User: The target is a cystatin-like fold lipoprotein from Bacillaceae.

Target sequence: MMKRLGIVVTAAVFLAACGNGNSYDKAIDEVIEIENEALKKPGVKKDIDSLKREKACIRVFEEGKYIVIDYEIRTNDISSWVYKKDENSYNRDAGADDEVEELESVYVENEDLCQD

Starting nanobody, numbered sequentially along the chain: QVQLVESGGGSVQAGGSLRLSCAASGSTSRIYIMGWFRQAPGKEREGVAALSRSRRTTYYADSVKGRFTVSLDNAKNTVYLQMNSLKPEDTALYYCAAGDYDVDDLLNPEAYDYWGQGTQVTVSA

The predicted pose of the binder on its target:
Amino acid sequence: MMKRLGIVVTAAVFLAACGNGNSYDKAIDEVIEIENEALKKPGVKKDIDSLKREKACIRVFEEGKYIVIDYEIRTNDISSWVYKKDENSYNRDAGADDEVEELESVYVENEDLCQD
Amino acid sequence: QVQLVESGGGSVQAGGSLRLSCAASGSTSRIYIMGWFRQAPGKEREGVAALSRSRRTTYYADSVKGRFTVSLDNAKNTVYLQMNSLKPEDTALYYCAAGDYDVDDLLNPEAYDYWGQGTQVTVSA
Repeated sequence: MMKRLGIVVTAAVFLAACGNGNSYDKAIDEVIEIENEALKKPGVKKDIDSLKREKACIRVFEEGKYIVIDYEIRTNDISSWVYKKDENSYNRDAGADDEVEELESVYVENEDLCQD
Repeated sequence: QVQLVESGGGSVQAGGSLRLSCAASGSTSRIYIMGWFRQAPGKEREGVAALSRSRRTTYYADSVKGRFTVSLDNAKNTVYLQMNSLKPEDTALYYCAAGDYDVDDLLNPEAYDYWGQGTQVTVSA
């Protein structure tokens, strides 16, 4: 389990567009989908059937180059992953943890789920 | 796009030692787990020893605990298996494997995405 620390207070700059959309919606949905495929991998022990977007702390860095997700995979067990965009897709990247450590997020979702 | 190359296999008498190496190349930043598996003729491939880079943990099959040690050289992207007090029942083709997702059951071969071609270890009585 990788653990990510960081709370970034982002000033709300809303683009007026019929509700709560944001420019990262598609990227976040892609990462959640990829993680759900990974959760089906043999050897993963989990208490959830699937990851729901509203159940993850989601942080976006560098205008979508990195997306970090943290979620409770089992009671009291937080799973944390750094996804890095490579051309047209996201992949988990174990080396990207160091890359995001020095960055500030540009978007945070479900901040009450983010751990210290 | 990860390639794994094993080396260090050979023949040894019971009680001897061998050190296996597995060099990883390519997209190694995507590797979260690495492990050693073995297969004796007519038997299923079984997990021997594995480690998780993200959790910095190691796990061993009961049959090798206390005799085998798995370790990782991050600078060389090379995993090692030090095998001491070898027994004839350790005779097998030893495979290095790597996976792109951290899992709880590190000795499950189905969790691994990349495999080497194997290196033979033969232990004579």

Reply: All structures and outcomes here are computed predictions, plausible but untested by measurement.

User: The first step is D113S. The binder's D113, in CDR3, forms a salt bridge with K41 in a target loop. Which direction is binding predicted to move?

Reply: Sharply downward. The model cannot place this variant on the target with confidence. Serine is short and uncharged, so losing the attraction to K41 is the likely cause. The starting design remains the baseline.

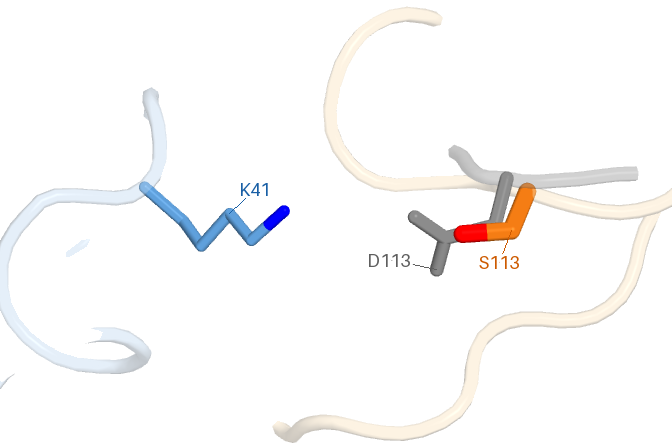
D113S beside the target's K41, with the old side chain in gray, the new one in orange and target residues in blue. Only one of the repeated predictions is pictured each time, with dashes for its possible hydrogen bonds; only those that persist from model to model count as bonds in the text.

User: Characterise the predicted outcome of D113T, which replaces the same partner of K41 with threonine.

Reply: Severely impaired binding, again with no reliable docking. Threonine, like serine, offers a hydroxyl but no charge, which suggests that being polar is not enough opposite this lysine.

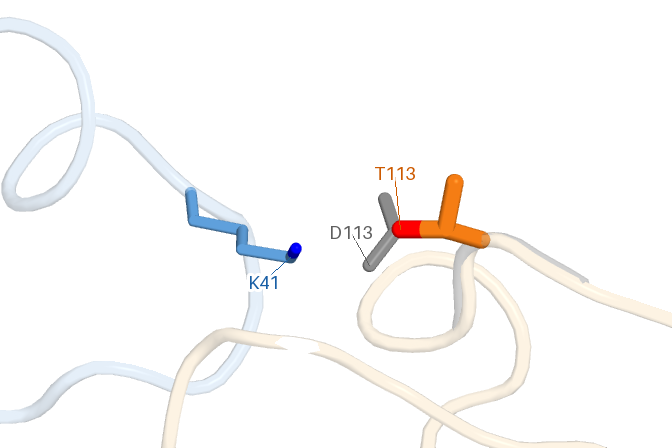
D113T laid onto the baseline's pose, near the target's K41.

User: The binder's V103, also in CDR3, rests against the target's loop residues G43 and V44. How does V103M alter recognition in the model?

Reply: Recognition worsens greatly, and no trustworthy complex emerges. Methionine keeps the hydrophobic character but is longer and more flexible, so it may fit poorly where compact valine lies close to the loop.

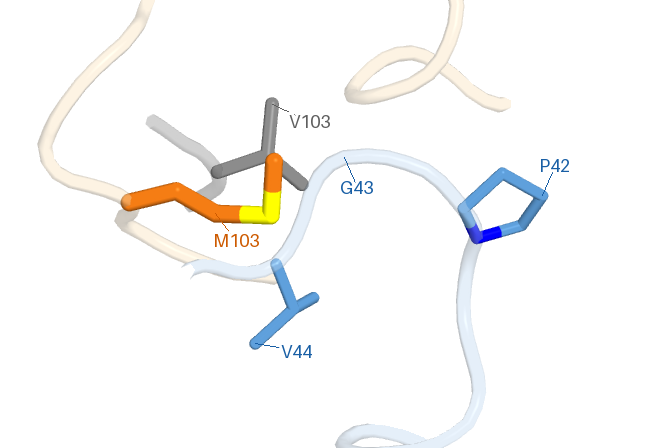
V103M with the target's P42, G43 and V44.

User: A111, in the binder's CDR3, only grazes the target's K41 and P42. Going by the predictions, should A111V be avoided?

Reply: Yes, predicted binding drops, though less steeply than in the earlier steps. The variant's position on the target is uncertain, and alanine's faint contacts explain little. A branched side chain might crowd the target loop or disturb the shape of CDR3.

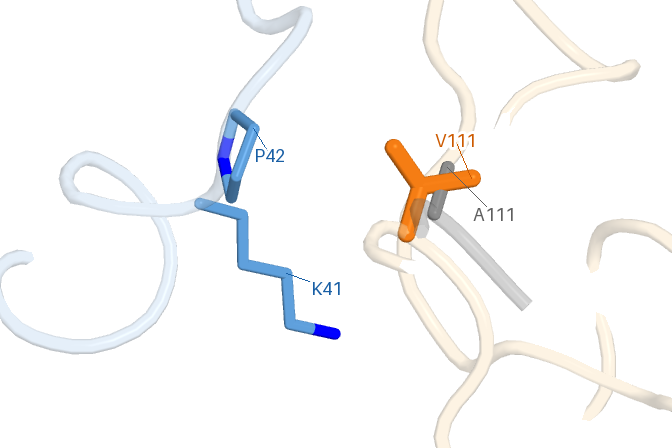
A111V next to the target's K41 and P42.

User: V103Y puts an aromatic ring where the binder's valine meets G43 and V44. Is this variant expected to outperform the baseline?

Reply: No, it underperforms badly, and the model settles on no dependable binding mode. Both methionine and tyrosine are larger than valine, so limited room is a reasonable inference.

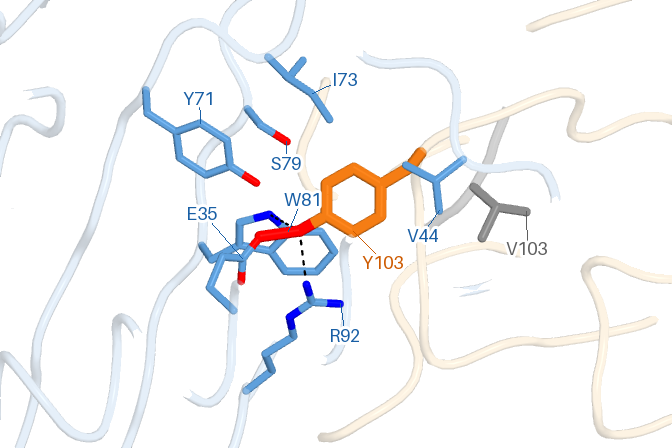
V103Y among target residues including E35, V44, Y71, W81 and R92.

User: The binder's Y101, in CDR3, hydrogen bonds to E35 on a target helix and packs against E35, A38, K41, V44, W81 and R92. Is Y101H predicted to bind less or more avidly than the baseline?

Reply: Far less avidly, with no convincing placement. Histidine is aromatic and can hydrogen bond, but its smaller ring probably cannot both fill this site and reach E35.

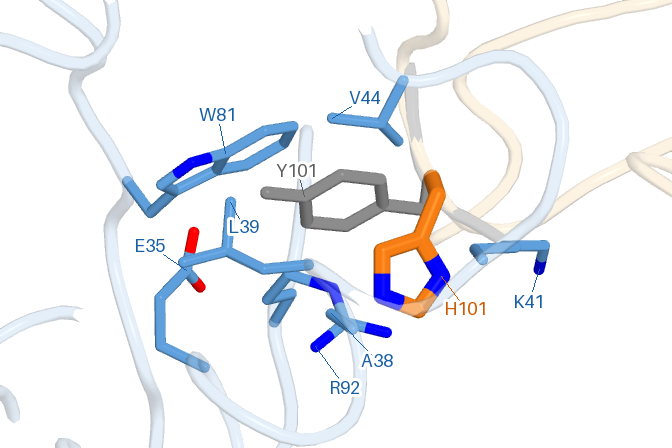
Y101H superimposed on the baseline's pose, with the target's E35, A38, K41, V44, W81 and R92.

User: In CDR1, the binder's Y32 lies against the target's W81, R92 and A94 and hydrogen bonds to the A94 backbone. Which way does modelled binding move with Y32F?

Reply: Upward, and this variant becomes the baseline. F32 gives up the hydrogen bond, keeps the packing and adds contact with the target's D93. The ring seems to be what matters, and it may settle more comfortably without a hydroxyl to accommodate.

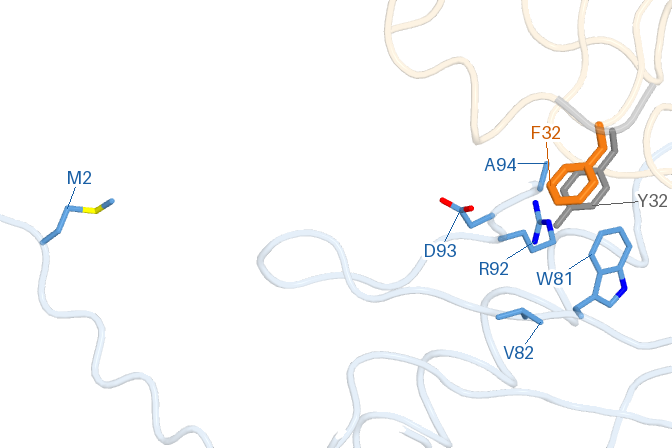
Y32F with the target's W81, R92, D93 and A94.

User: Y101F makes the same swap at the binder tyrosine that bonds to E35 and sits among A38, K41, V44, W81 and R92. Characterise the predicted outcome.

Reply: Heavily impaired binding, and the complex can no longer be modelled with confidence. Only the hydroxyl is removed, so its bond to E35 is probably essential. The same mutation can have opposite effects at two positions, depending on what the hydroxyl does there.

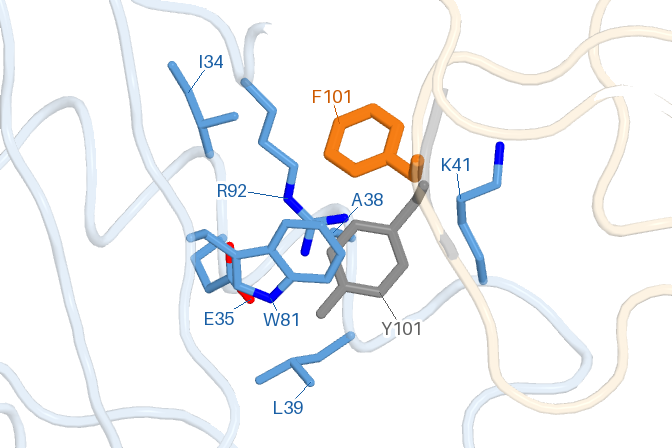
Y101F surrounded by target residues including E35, A38, K41, W81 and R92.

User: The binder's D104, in CDR3, forms a salt bridge with R74 on a target strand. It also makes a backbone-to-backbone hydrogen bond with G43, bonds to the K45 backbone and packs against K45. How does D104E alter predicted recognition?

Reply: Recognition worsens. E104 keeps the salt bridge and the K45 packing, but the hydrogen bonds to the loop are gone and its charge comes close to the target's acidic D77. The extra carbon apparently spoils a fit that depends on length as well as charge.

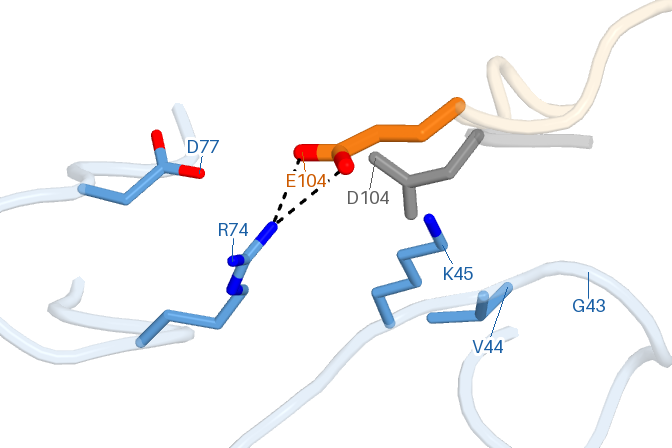
D104E with the target's G43, V44, K45, R74 and D77.

User: D104S places a small neutral residue at that same contact with G43, K45 and R74. Should it be avoided?

Reply: Yes, predicted binding drops steeply. S104 merely brushes K45, with neither the salt bridge nor the hydrogen bonds. Since glutamate keeps the bridge and suffers less, charge and geometry both appear to contribute. The baseline still carries only Y32F.

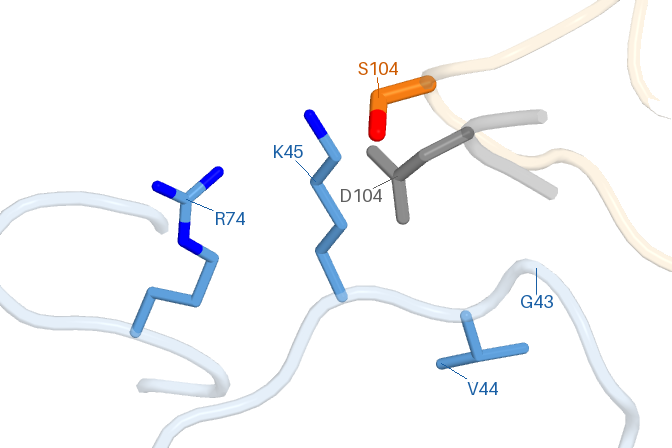
D104S near the target's G43, V44, K45 and R74.

User: The binder's S29, in CDR1, hydrogen bonds to the target's D93, and its backbone pairs with that of A94. Does S29R outperform the baseline in the predictions?

Reply: Yes, it outperforms, and it joins Y32F in the baseline. R29 keeps the backbone bond, packs against D93 and G95, and forms salt bridges with D93 and with E99 on a target helix. A long, positive side chain suits this acidic patch, evidently enough to outweigh the like charge of the target's nearby K84.

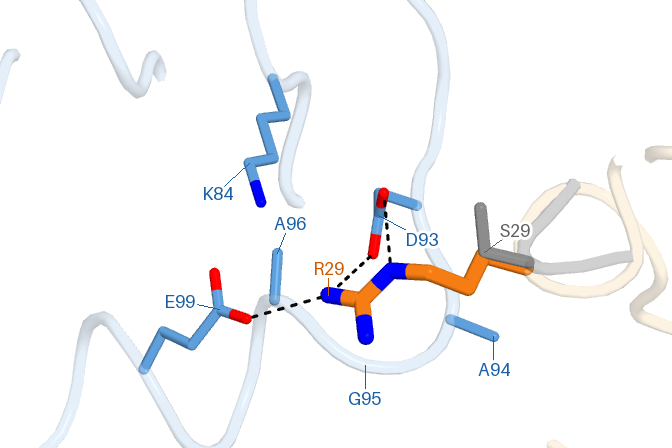
S29R with the target's K84, D93, A94, G95 and E99.

User: D100, in the binder's CDR3, forms salt bridges with the target's K41 and R92, and its backbone hydrogen bonds to R92. Would you expect D100F to bind less or more avidly than the baseline?

Reply: Much less avidly, according to the model, which finds no credible arrangement for the pair. Phenylalanine removes the negative charge between these basic residues and adds a bulky ring. Either change could account for the loss.

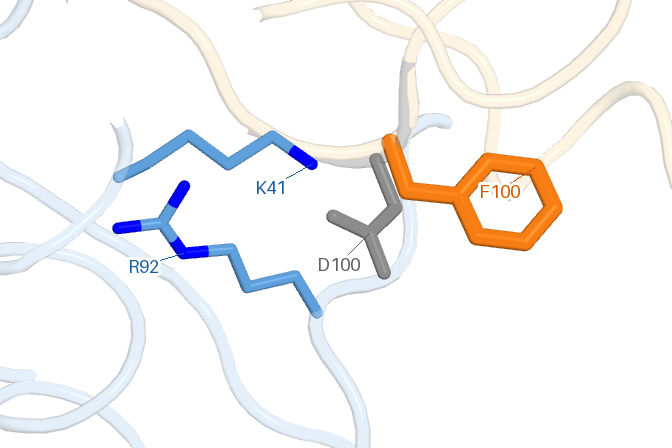
D100F beside the target's K41 and R92.

User: The binder's S54, in CDR2, has no lasting contact with the target. Which direction does predicted binding take with S54R?

Reply: Upward, so the baseline now carries Y32F, S29R and S54R. R54 hydrogen bonds to the backbone of the target's S80 and lies against W81. Arginine's length probably lets it reach a strand that serine cannot, extending the interface.

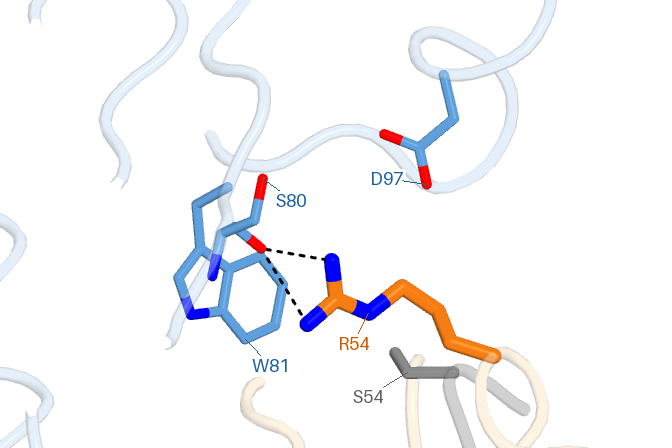
S54R with the target's S80, W81 and D97.

User: In this baseline, the binder's Y101 hydrogen bonds to both E35 and W81 and still packs against them and A38, K41, V44 and R92. Characterise the computed outcome of Y101N.

Reply: Greatly impaired binding. N101 bonds to R92 and the A38 backbone and touches K41, but no longer reaches E35, V44 or W81. Its neighbours suffer too: the binder's D100 loses its salt bridge and backbone bond to R92, and V103 comes away from V44. Taken with histidine and phenylalanine, this suggests the site needs tyrosine's full ring and hydroxyl together.

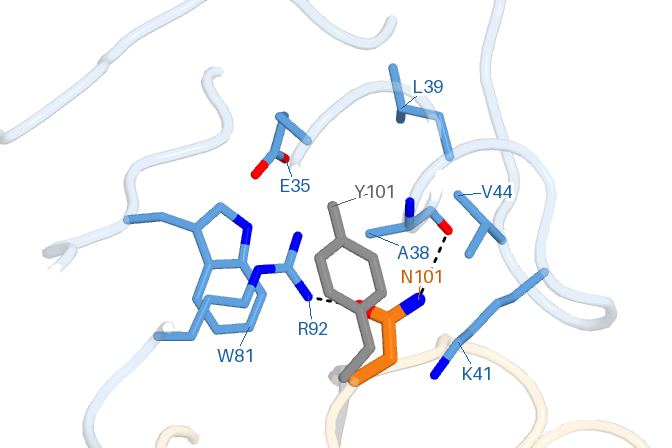
Y101N with the target's E35, A38, K41, V44, W81 and R92.

User: The binder's F32 sits against the target's W81, R92, D93 and A94. How does F32S alter recognition in the model?

Reply: Recognition worsens drastically, leaving the binder's placement in doubt. Serine is too small to cover that surface. Tyrosine and phenylalanine both fare much better, which points to the aromatic ring as the key feature.

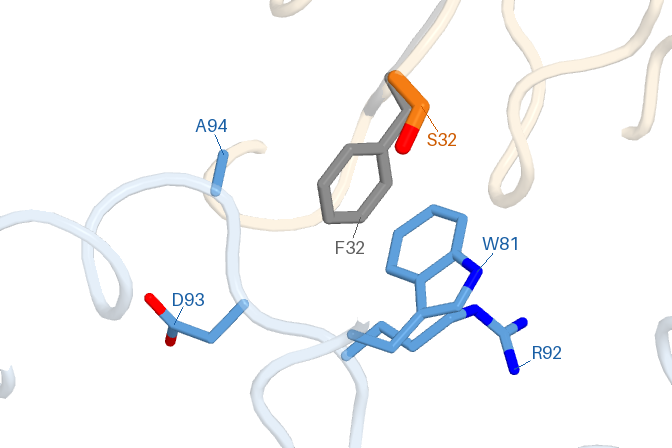
F32S overlaid on the baseline's pose, with the target's W81, R92, D93 and A94.

User: The binder's D102, in CDR3, packs against the target's W81. Do the predictions advise avoiding D102L?

Reply: Yes, expected binding falls a long way. L102 still touches W81, so that contact does not explain it. Elsewhere, the binder's R54 gains a salt bridge with the target's D97, while the binder's D105 loses its backbone bond and packing with G43. Aspartate may help hold CDR3 in the shape that meets the target loop.

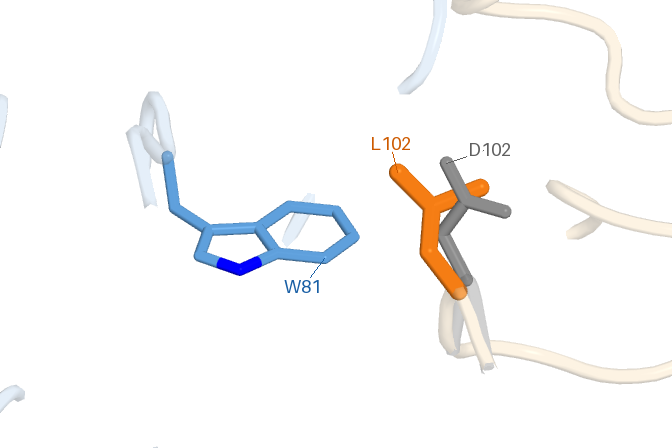
D102L against the target's W81.

User: R54L replaces the binder arginine that bonds to the S80 backbone and rests on W81. Is it predicted to outperform the baseline?

Reply: No, it underperforms. L54 still packs against W81, but its side chain cannot donate a hydrogen bond to S80. Hydrophobic contact alone seems not to match what arginine provides.

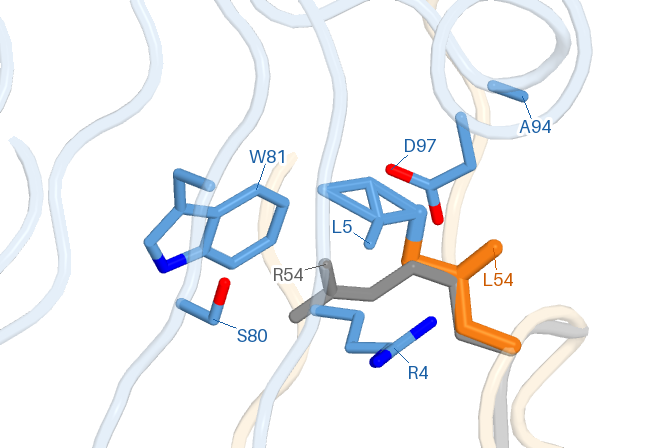
R54L with target residues including S80, W81, A94 and D97.

User: R54I puts isoleucine at that same contact with S80 and W81. Is its predicted binding less or more avid than the baseline's?

Reply: Less avid. I54 loses both the S80 bond and the W81 packing, and only skims the target's D97. As with leucine and the original serine, it probably lacks the combination of reach and a hydrogen-bonding tip. R54 stays.

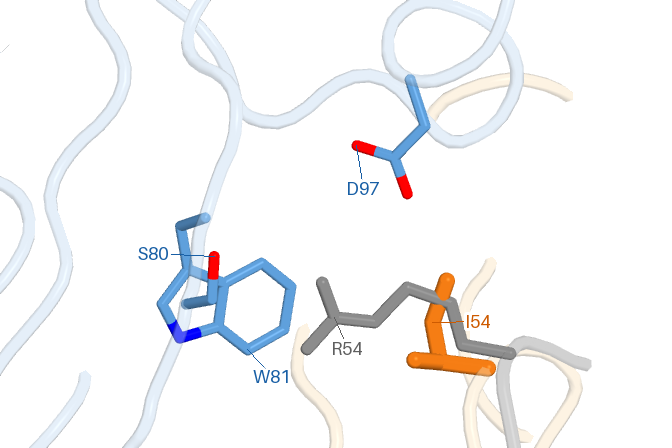
R54I near the target's S80, W81 and D97.

User: Which design comes out best overall?

Reply: The one carrying S29R, Y32F and S54R. It is predicted to bind far better than the starting nanobody, with a confidently modelled interface.

Final sequence: QVQLVESGGGSVQAGGSLRLSCAASGSTRRIFIMGWFRQAPGKEREGVAALSRRRRTTYYADSVKGRFTVSLDNAKNTVYLQMNSLKPEDTALYYCAAGDYDVDDLLNPEAYDYWGQGTQVTVSA

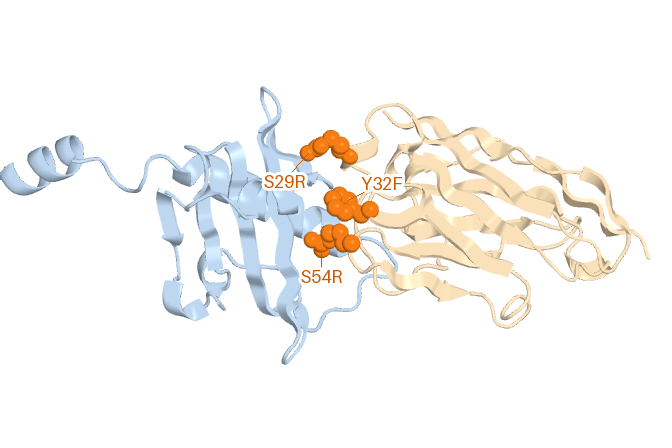
The whole final complex, with the target in pale blue, the binder in pale orange and the side chains that differ from the start as orange spheres.

User: What does this target want from a binder?

Reply: The predictions favor keeping the acidic CDR3 intact. The binder's Y101 is central, with its ring packed among the target's A38, K41, V44, W81 and R92 and its hydroxyl available to E35. Aspartates suit the target's basic residues: D100 for K41 and R92, D113 for K41, and D104 for R74 and the K45 backbone. Compact V103 and the D105 backbone lie along the target loop at G43, while D102 may support that arrangement.

The predicted gains come from CDR1 and CDR2. They favor phenylalanine at binder position 32 against W81 and R92, arginine at 29 for the acidic D93 and E99, and arginine at 54 to reach S80 and W81.

They argue against neutralising the CDR3 aspartates, lengthening D104, enlarging V103 or A111, replacing Y101, removing the ring at 32, or using a purely hydrophobic side chain at 54.